An arginine on a helix, with a second arginine right beside it, marked this site on an HTH LytTR-type domain-containing protein from Sporanaerobium hydrogeniformans. The binder was an antibody Fv, with VH and VL each numbered sequentially. All structures and binding effects described here came from prediction rather than measurement.

Target sequence: MTTKNKQLQVAVSRILYADYQDRCVCIHLKDCTVPVSGSFATLCGLLGPYPQFQPCFKGVLVNLKEVRELGGDSLVLKNGERLPVSRRLQRQVQQQRLSLAEGSLRGEWL

Starting Fv: VH: DVQLQESGPSLVKPSQTLSLTCSVTGDSIRSDDWSWIRKFPGNRLEYMGFVFSSGFTYYNPSLKSRISITRDTSKNQYYLDLNSVTTEDTATYYCANVDDYYWGQGTLVTVSA VL: DIVLTQSPATLSVTPGNSVSLSCRASQSVSNQLHWYQQKSHESPRLLIKYATTLQSGIPSRFSGSGSGTDFTLSINSVETEDFGMYFCQQDLSQLDTFGGGTKLEIK

This is the structural model for those sequences.
Amino acid sequence: MTTKNKQLQVAVSRILYADYQDRCVCIHLKDCTVPVSGSFATLCGLLGPYPQFQPCFKGVLVNLKEVRELGGDSLVLKNGERLPVSRRLQRQVQQQRLSLAEGSLRGEWL
Amino acid sequence: DVQLQESGPSLVKPSQTLSLTCSVTGDSIRSDDWSWIRKFPGNRLEYMGFVFSSGFTYYNPSLKSRISITRDTSKNQYYLDLNSVTTEDTATYYCANVDDYYWGQGTLVTVSA
Amino acid sequence: DIVLTQSPATLSVTPGNSVSLSCRASQSVSNQLHWYQQKSHESPRLLIKYATTLQSGIPSRFSGSGSGTDFTLSINSVETEDFGMYFCQQDLSQLDTFGGGTKLEIK
């Protein structure tokens, strides 16, 4: 019964992004990748209270605090990894990243 | 306005490669994702894959050993190659930009000996 | 894969009556569910995006509802131009999937 202990307590600050490719819902941490049982929609709901998590591409939820560069159709994480950003999500990603930067300057972040 | 138009053969023999072209006008294929989707007899739709900015591609795992989606940005065209076809690949093939909800008119490809 | 199951497969209706078409997802797709109409020999046309948002240019007799796994497309006072196939589509994952369709036909 390996699935019965799947409530992984993952520190939010360690998450780079989560994705759903094919049949795998995965959390990508700074040092490893952890498969998750349950739906991607449930994972997105669990991370919803944390404003740094933002959809950037279909099936991809990125931690904006871990983004080094944000381009028009891609972003680069602080670890150098590149993720796509869909045209329909570009505005939301950019606006949320700016909101986080303004909140950080005012000391409003966790 | 954006228009997508499929072109290519309507009849392909088993074991050959099915090759289709999508010609795009009114938008540039240098950005966003550009997809191929097919509709089988009986109306089942299957997402085949896309080509994205910088040539990045995604393929449906059920097709991944047989499919290639490429582009020529100077012609504003993108392409589908499906290798080793069988009669089960008979379908209407659409090119599409599903993010902006625009589809070509579709082209029926029949695979038969 | 996220499986979308549409019901009924065929819906016969007299023009002027209202109908509801169902789409059920095998797992939650949040609001990432879209509705298309496809008439014979035409390409799909978007009706509703994000479960409930009416696409520009689509008559107000069309509406969408639901979230998560259960979604409904409603057509108030069906007109003769509305007959054809209706598909739901999800794009929560990178692999888009489609429902099997509902054929709306004249009774």

At the outset, VH aspartates met target Arg87, VH phenylalanines lay against target Phe57, and VL CDR3 reached target Tyr20, Phe40 and Lys58. Each mutant was made from the best design so far, the incumbent, and compared with it.

Phenylalanine in place of VH Ser31, with tyrosine in place of VL Leu92, loosened the predicted hold on the target. Ser31, in CDR1, had only grazed target Arg87. Leu92, in CDR3, had rested on target Phe40 and shared a backbone hydrogen bond with target Gly59. The mutant could not be placed reliably, leaving the responsible substitution unknown.

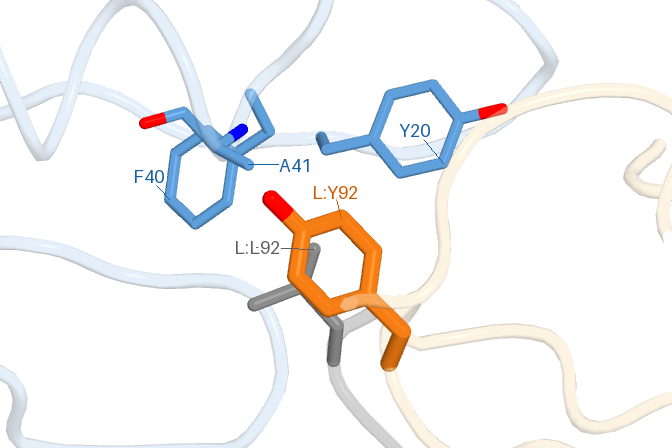
Tyrosine in place of VL Leu92 is shown near target Tyr20, Phe40 and Ala41, with the old side chain gray, the new one orange and target residues blue. The close-ups each come from a single predicted structure, whose polar contacts are dashed; the text follows the consensus of the predictions, so the two can differ.

Arginine in place of VL Ser93, with threonine in place of VL Gln94, weakened predicted affinity. In CDR3, Ser93 had touched target Tyr20, while Gln94 had lain against target Gln21 and Lys58. No dependable bound structure emerged to separate the two effects.

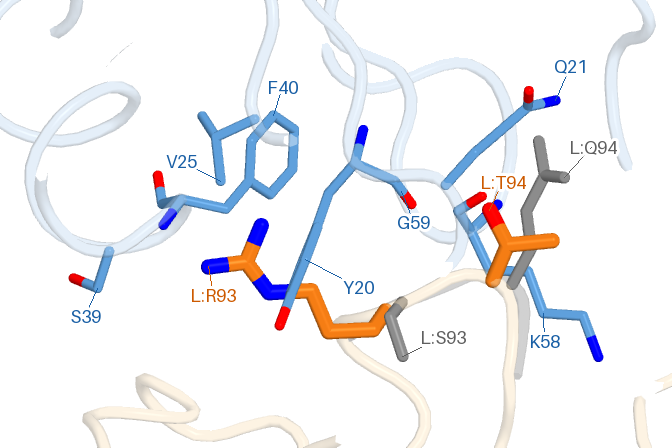
Arginine and threonine in place of VL Ser93 and Gln94 are overlaid on the incumbent's pose near target Tyr20, Gln21 and Lys58.

With arginine in place of VL Ser93 alone, the modelled complex seemed more loosely bound. Its arrangement was uncertain, but this substitution was evidently enough to do harm. A long, charged side chain probably fitted poorly where serine had met the ring of target Tyr20.

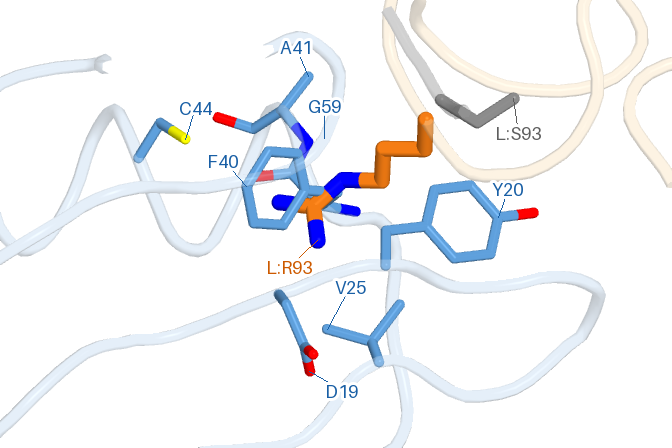
Arginine in place of VL Ser93 is overlaid on the incumbent's pose near target Tyr20, Phe40 and Gly59.

Arginines in place of VL Gln27 and VL Asp96 gave worse predicted binding. Gln27, in CDR1, had hydrogen-bonded to target Tyr20 and touched target Ser39. Asp96, in CDR3, had formed a salt bridge with target Lys58. Reversing that charge could have brought repulsion, although no trustworthy structure confirmed it.

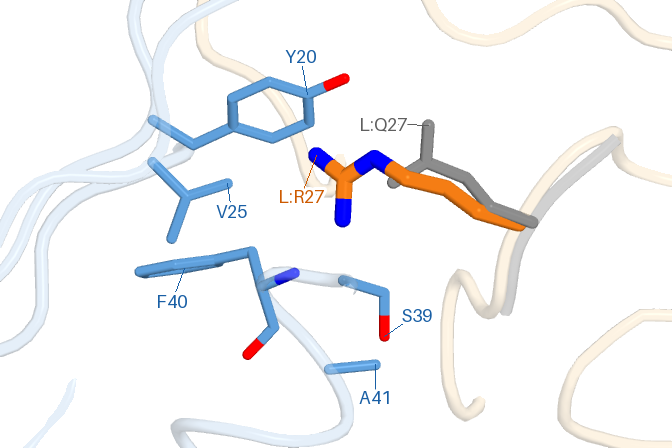
Arginine in place of VL Gln27 is overlaid on the incumbent's pose near target Tyr20 and Ser39.

Tyrosine in place of VH Trp34, with glutamate in place of VL Gln94, left the predicted grip looser. Trp34, in CDR1, had made no lasting target contact. Glutamate might have been expected to suit target Lys58, which Gln94 had touched, but the mutant's placement was unclear and the contacts offered no explanation.

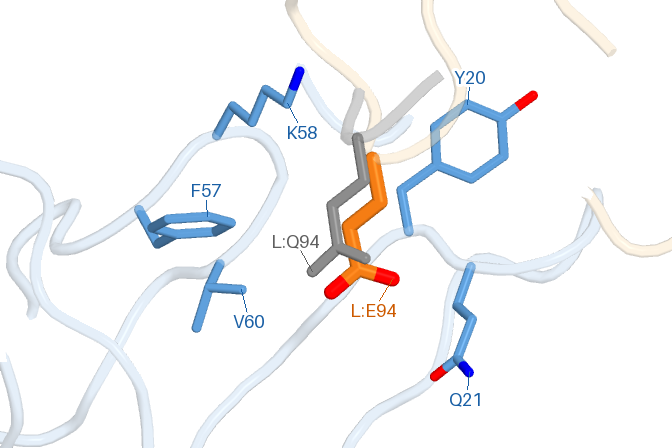
Glutamate in place of VL Gln94 is shown near target Gln21, Phe57 and Lys58.

Phenylalanine in place of VH Tyr58, with tyrosine in place of VL Leu92, lowered the expected affinity. Tyr58, in CDR2, had only brushed target Asp22, and again no reliable complex emerged. Suspicion fell on the repeated tyrosine, which brought a polar hydroxyl toward target Phe40, but it had not been tested alone.

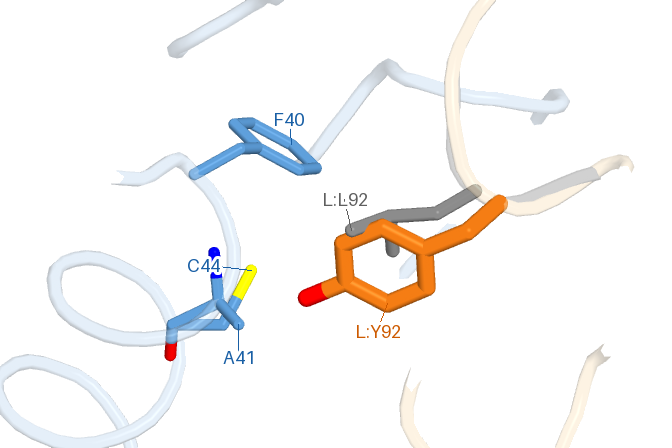
Tyrosine in place of VL Leu92 is shown near target Phe40, Ala41 and Cys44.

With glutamate in place of VH Asp100 and glycine in place of VL Asp96, the modelled complex seemed about as tightly bound. These CDR3 aspartates had formed salt bridges with target Arg87 and Lys58, respectively, and neither replacement did. However, VH Asp99 now paired with Lys58 and VH Ser54 hydrogen-bonded to target Asp73, perhaps compensating. The starting design remained the incumbent.

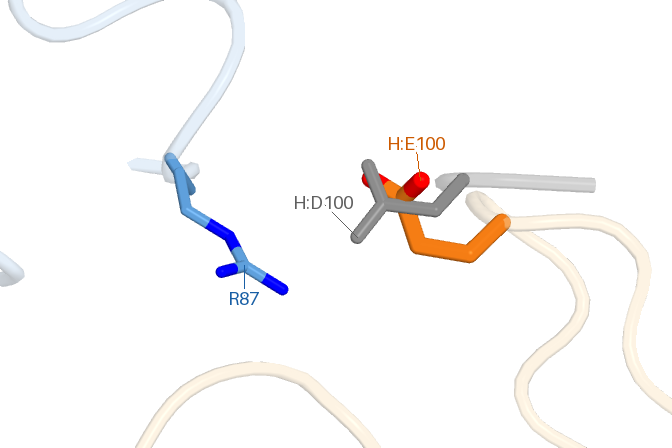
Glutamate in place of VH Asp100 is shown near target Arg87.

Tyrosine in place of VL Ser28 was computed to bind worse. This CDR1 serine had skimmed target Ser39 and Ala41. A large ring may have lacked room there, though the mutant yielded no dependable structure to check.

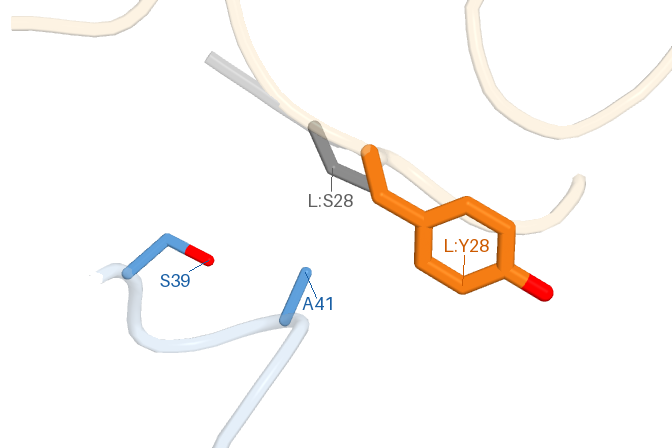
Tyrosine in place of VL Ser28 is shown near target Ser39 and Ala41.

Valine in place of VL Ser93 made the predicted hold far tighter, and this mutant became the incumbent. Serine had touched only target Tyr20, whereas valine also nestled against target Phe40 and Gly59. A compact, nonpolar side chain apparently filled this aromatic corner better than either polar serine or long, charged arginine. Contacts shifted around target Lys58 too, which gained a salt bridge with VH Asp99 and lost its hydrogen bond with VH Tyr47.

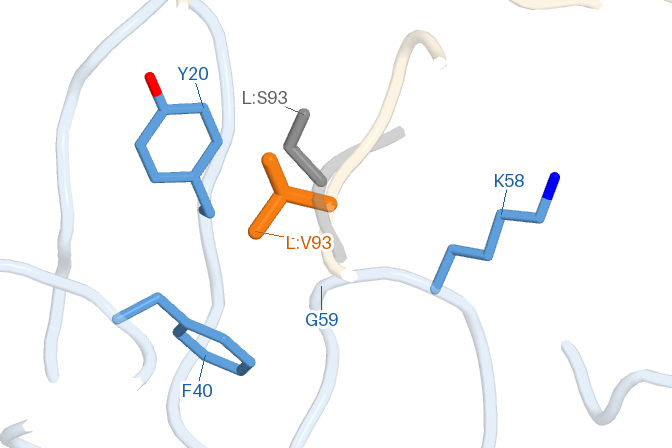
Valine in place of VL Ser93 is shown with target Tyr20, Phe40, Lys58 and Gly59.

Leucine in place of VH Asp32, with arginine in place of VH Asp100, reduced predicted affinity. Both aspartates, in CDR1 and CDR3, had formed salt bridges with target Arg87. Leucine kept only the packing, arginine brought a like charge close, and the bridge from VH Asp27 also disappeared. Stripping Arg87 of its acidic partners was the likely cost.

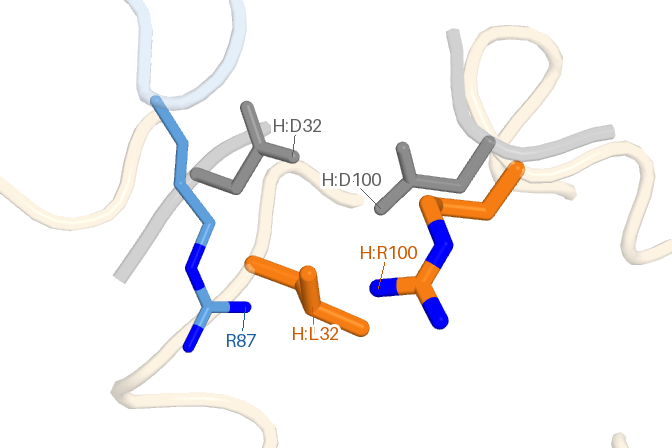
Leucine and arginine in place of VH Asp32 and Asp100 are shown near target Arg87.

With histidine in place of VH Phe52 and serine in place of VL Val93, the modelled complex seemed looser. Histidine, in CDR2, kept the packing against target Phe57 and Pro84, exchanged target Ser86 for Asp73, and hydrogen-bonded to the backbone of target Val85. Serine gave up target Phe40 and Gly59. Undoing the valine could plausibly account for the decline, so histidine's own effect stayed unknown.

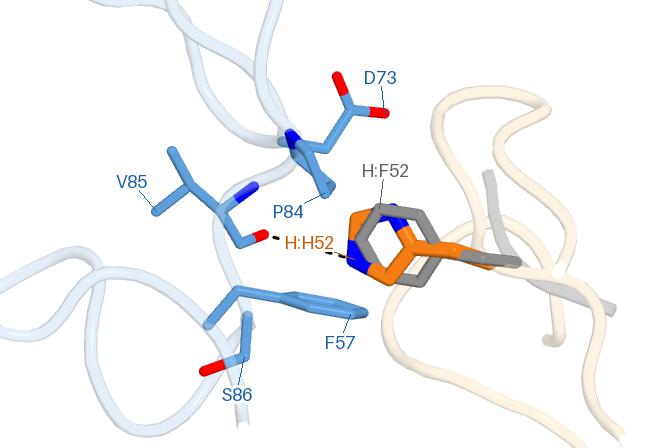
Histidine in place of VH Phe52 is shown with target Phe57, Asp73, Pro84 and Val85.

Histidine in place of VH Arg30 gave roughly equivalent predicted binding, and the incumbent stayed. The CDR1 arginine had scarcely reached target Asp73, and histidine made no persistent contact, so there seemed to be little to lose.

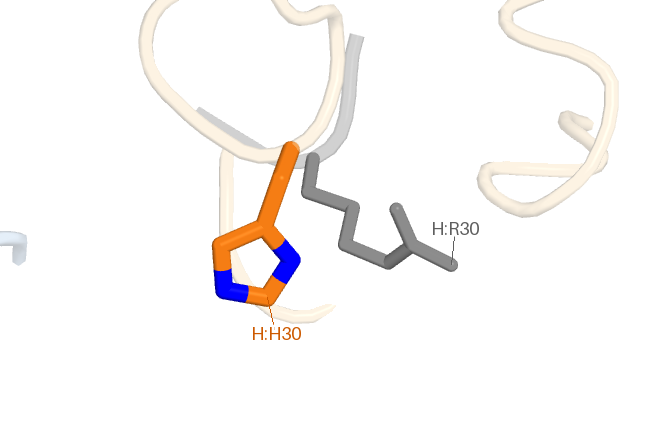
Histidine in place of VH Arg30 is shown, with no target residue near enough to draw.

Glutamates in place of VH Asp33 and VH Gly55 tightened the predicted hold, and both were carried forward. In CDR1, Asp33 had only grazed target Lys58, while the longer glutamate formed a salt bridge with it and lay against target Phe57. In CDR2, Glu55 packed and paired with target Arg82, where glycine had offered no steady contact. VH Phe56 also gained target Pro84, though VH Ser53 lost its hydrogen bond to target Asp73. Acids reaching basic residues probably helped, but their shares could not be separated.

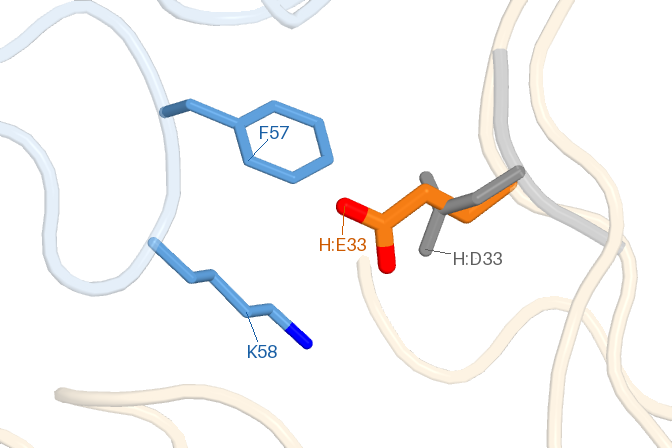
Glutamate in place of VH Asp33 is shown with target Phe57 and Lys58.

Leucine in place of VH Asp100, with aspartate in place of VL Leu92, weakened the computed affinity. Leucine could not maintain the salt bridge with target Arg87. Aspartate kept the backbone hydrogen bond to target Gly59, which needed no particular side chain, but lost the packing against target Phe40 and Ala41. Either mismatch could have been responsible.

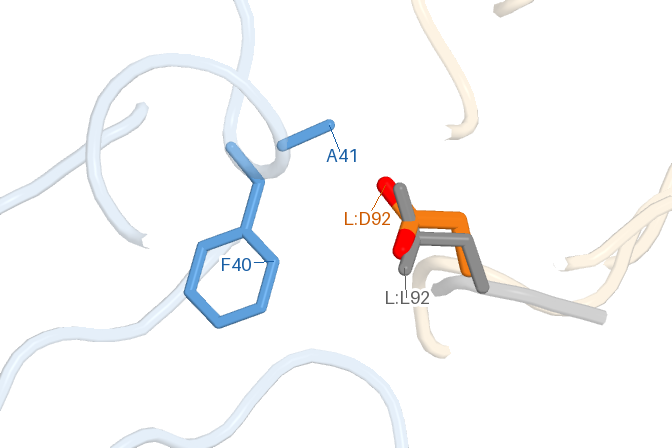
Aspartate in place of VL Leu92 is shown near target Phe40 and Ala41.

With lysine in place of VH Phe52 and glycine in place of VH Ser53, the modelled complex seemed more tightly bound, and this mutant took over as incumbent. Like phenylalanine, lysine lay along target Phe57, Asp73 and Pro84. Its charged tip added a salt bridge with Asp73, and it hydrogen-bonded to the backbones of Asp73 and target Val85. Glycine, like serine, hardly met Asp73. Meanwhile, VH Glu33 lost its bridge to target Lys58 and sat near the like charge of Asp73. Lysine's contacts suggested an explanation for the net gain, but glycine might have helped by letting CDR2 adjust.

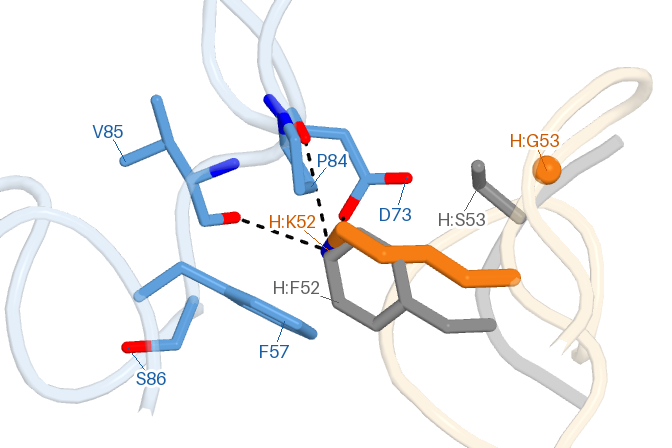
Lysine and glycine in place of VH Phe52 and Ser53 are shown with target Phe57, Asp73, Pro84 and Val85.

Glycine in place of VL Ser30, with phenylalanine in place of VL Leu92, gave about the same predicted binding and was not kept. Glycine lost a faint CDR1 contact with target Ala41. Phenylalanine preserved leucine's packing against target Phe40 and Ala41 and the backbone bond to target Gly59. A ring thus seemed tolerable here, hinting that any trouble with tyrosine came from its hydroxyl.

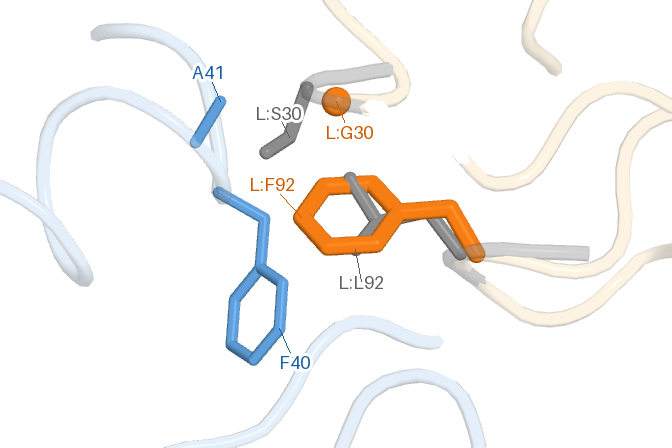
Glycine and phenylalanine in place of VL Ser30 and Leu92 are shown near target Phe40 and Ala41.

The best design therefore carried VH Glu33, Lys52, Gly53 and Glu55, together with VL Val93. It was predicted to bind far better than the starting Fv, with a confidently modelled interface.

Best Fv: VH: DVQLQESGPSLVKPSQTLSLTCSVTGDSIRSDEWSWIRKFPGNRLEYMGFVKGSEFTYYNPSLKSRISITRDTSKNQYYLDLNSVTTEDTATYYCANVDDYYWGQGTLVTVSA VL: DIVLTQSPATLSVTPGNSVSLSCRASQSVSNQLHWYQQKSHESPRLLIKYATTLQSGIPSRFSGSGSGTDFTLSINSVETEDFGMYFCQQDLVQLDTFGGGTKLEIK

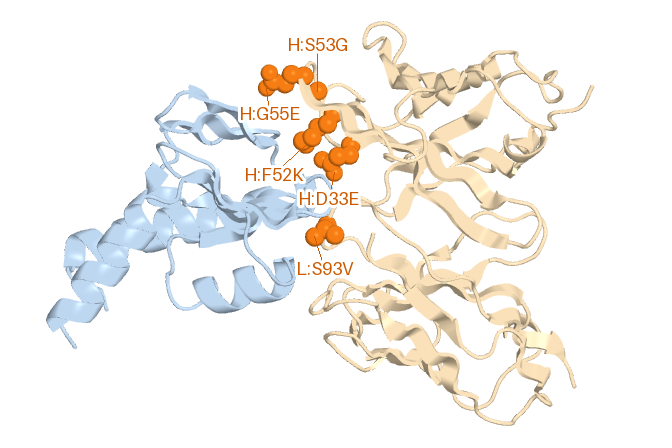
The whole final complex is shown with the target pale blue, the binder pale orange and the side chains that differ from the start as orange spheres.

The predictions favored nonpolar packing around target Tyr20, Phe40 and Ala41: a compact valine at VL 93, the clearest single gain, and leucine or phenylalanine at VL 92, whose backbone bonded to target Gly59. They favored acids facing the target's basic residues, with VH Asp27, Asp32 and Asp100 at Arg87, VH Asp99 and VL Asp91 at Arg88, VH Glu55 at Arg82 and VL Asp96 at Lys58, although not every bridge appeared essential. Around target Phe57 and Pro84 they favored packing from VH Phe50, Glu33 and Phe56, and a lysine at VH 52, tested only alongside Gly53, that could also pair with target Asp73. They argued against arginine at VL 93 and tyrosine at VL 28. Less certainly, since these came in pairs, they disfavored tyrosine or aspartate at VL 92 and the replacement of acids facing target Arg87 or Lys58 with arginine or, at Arg87, leucine.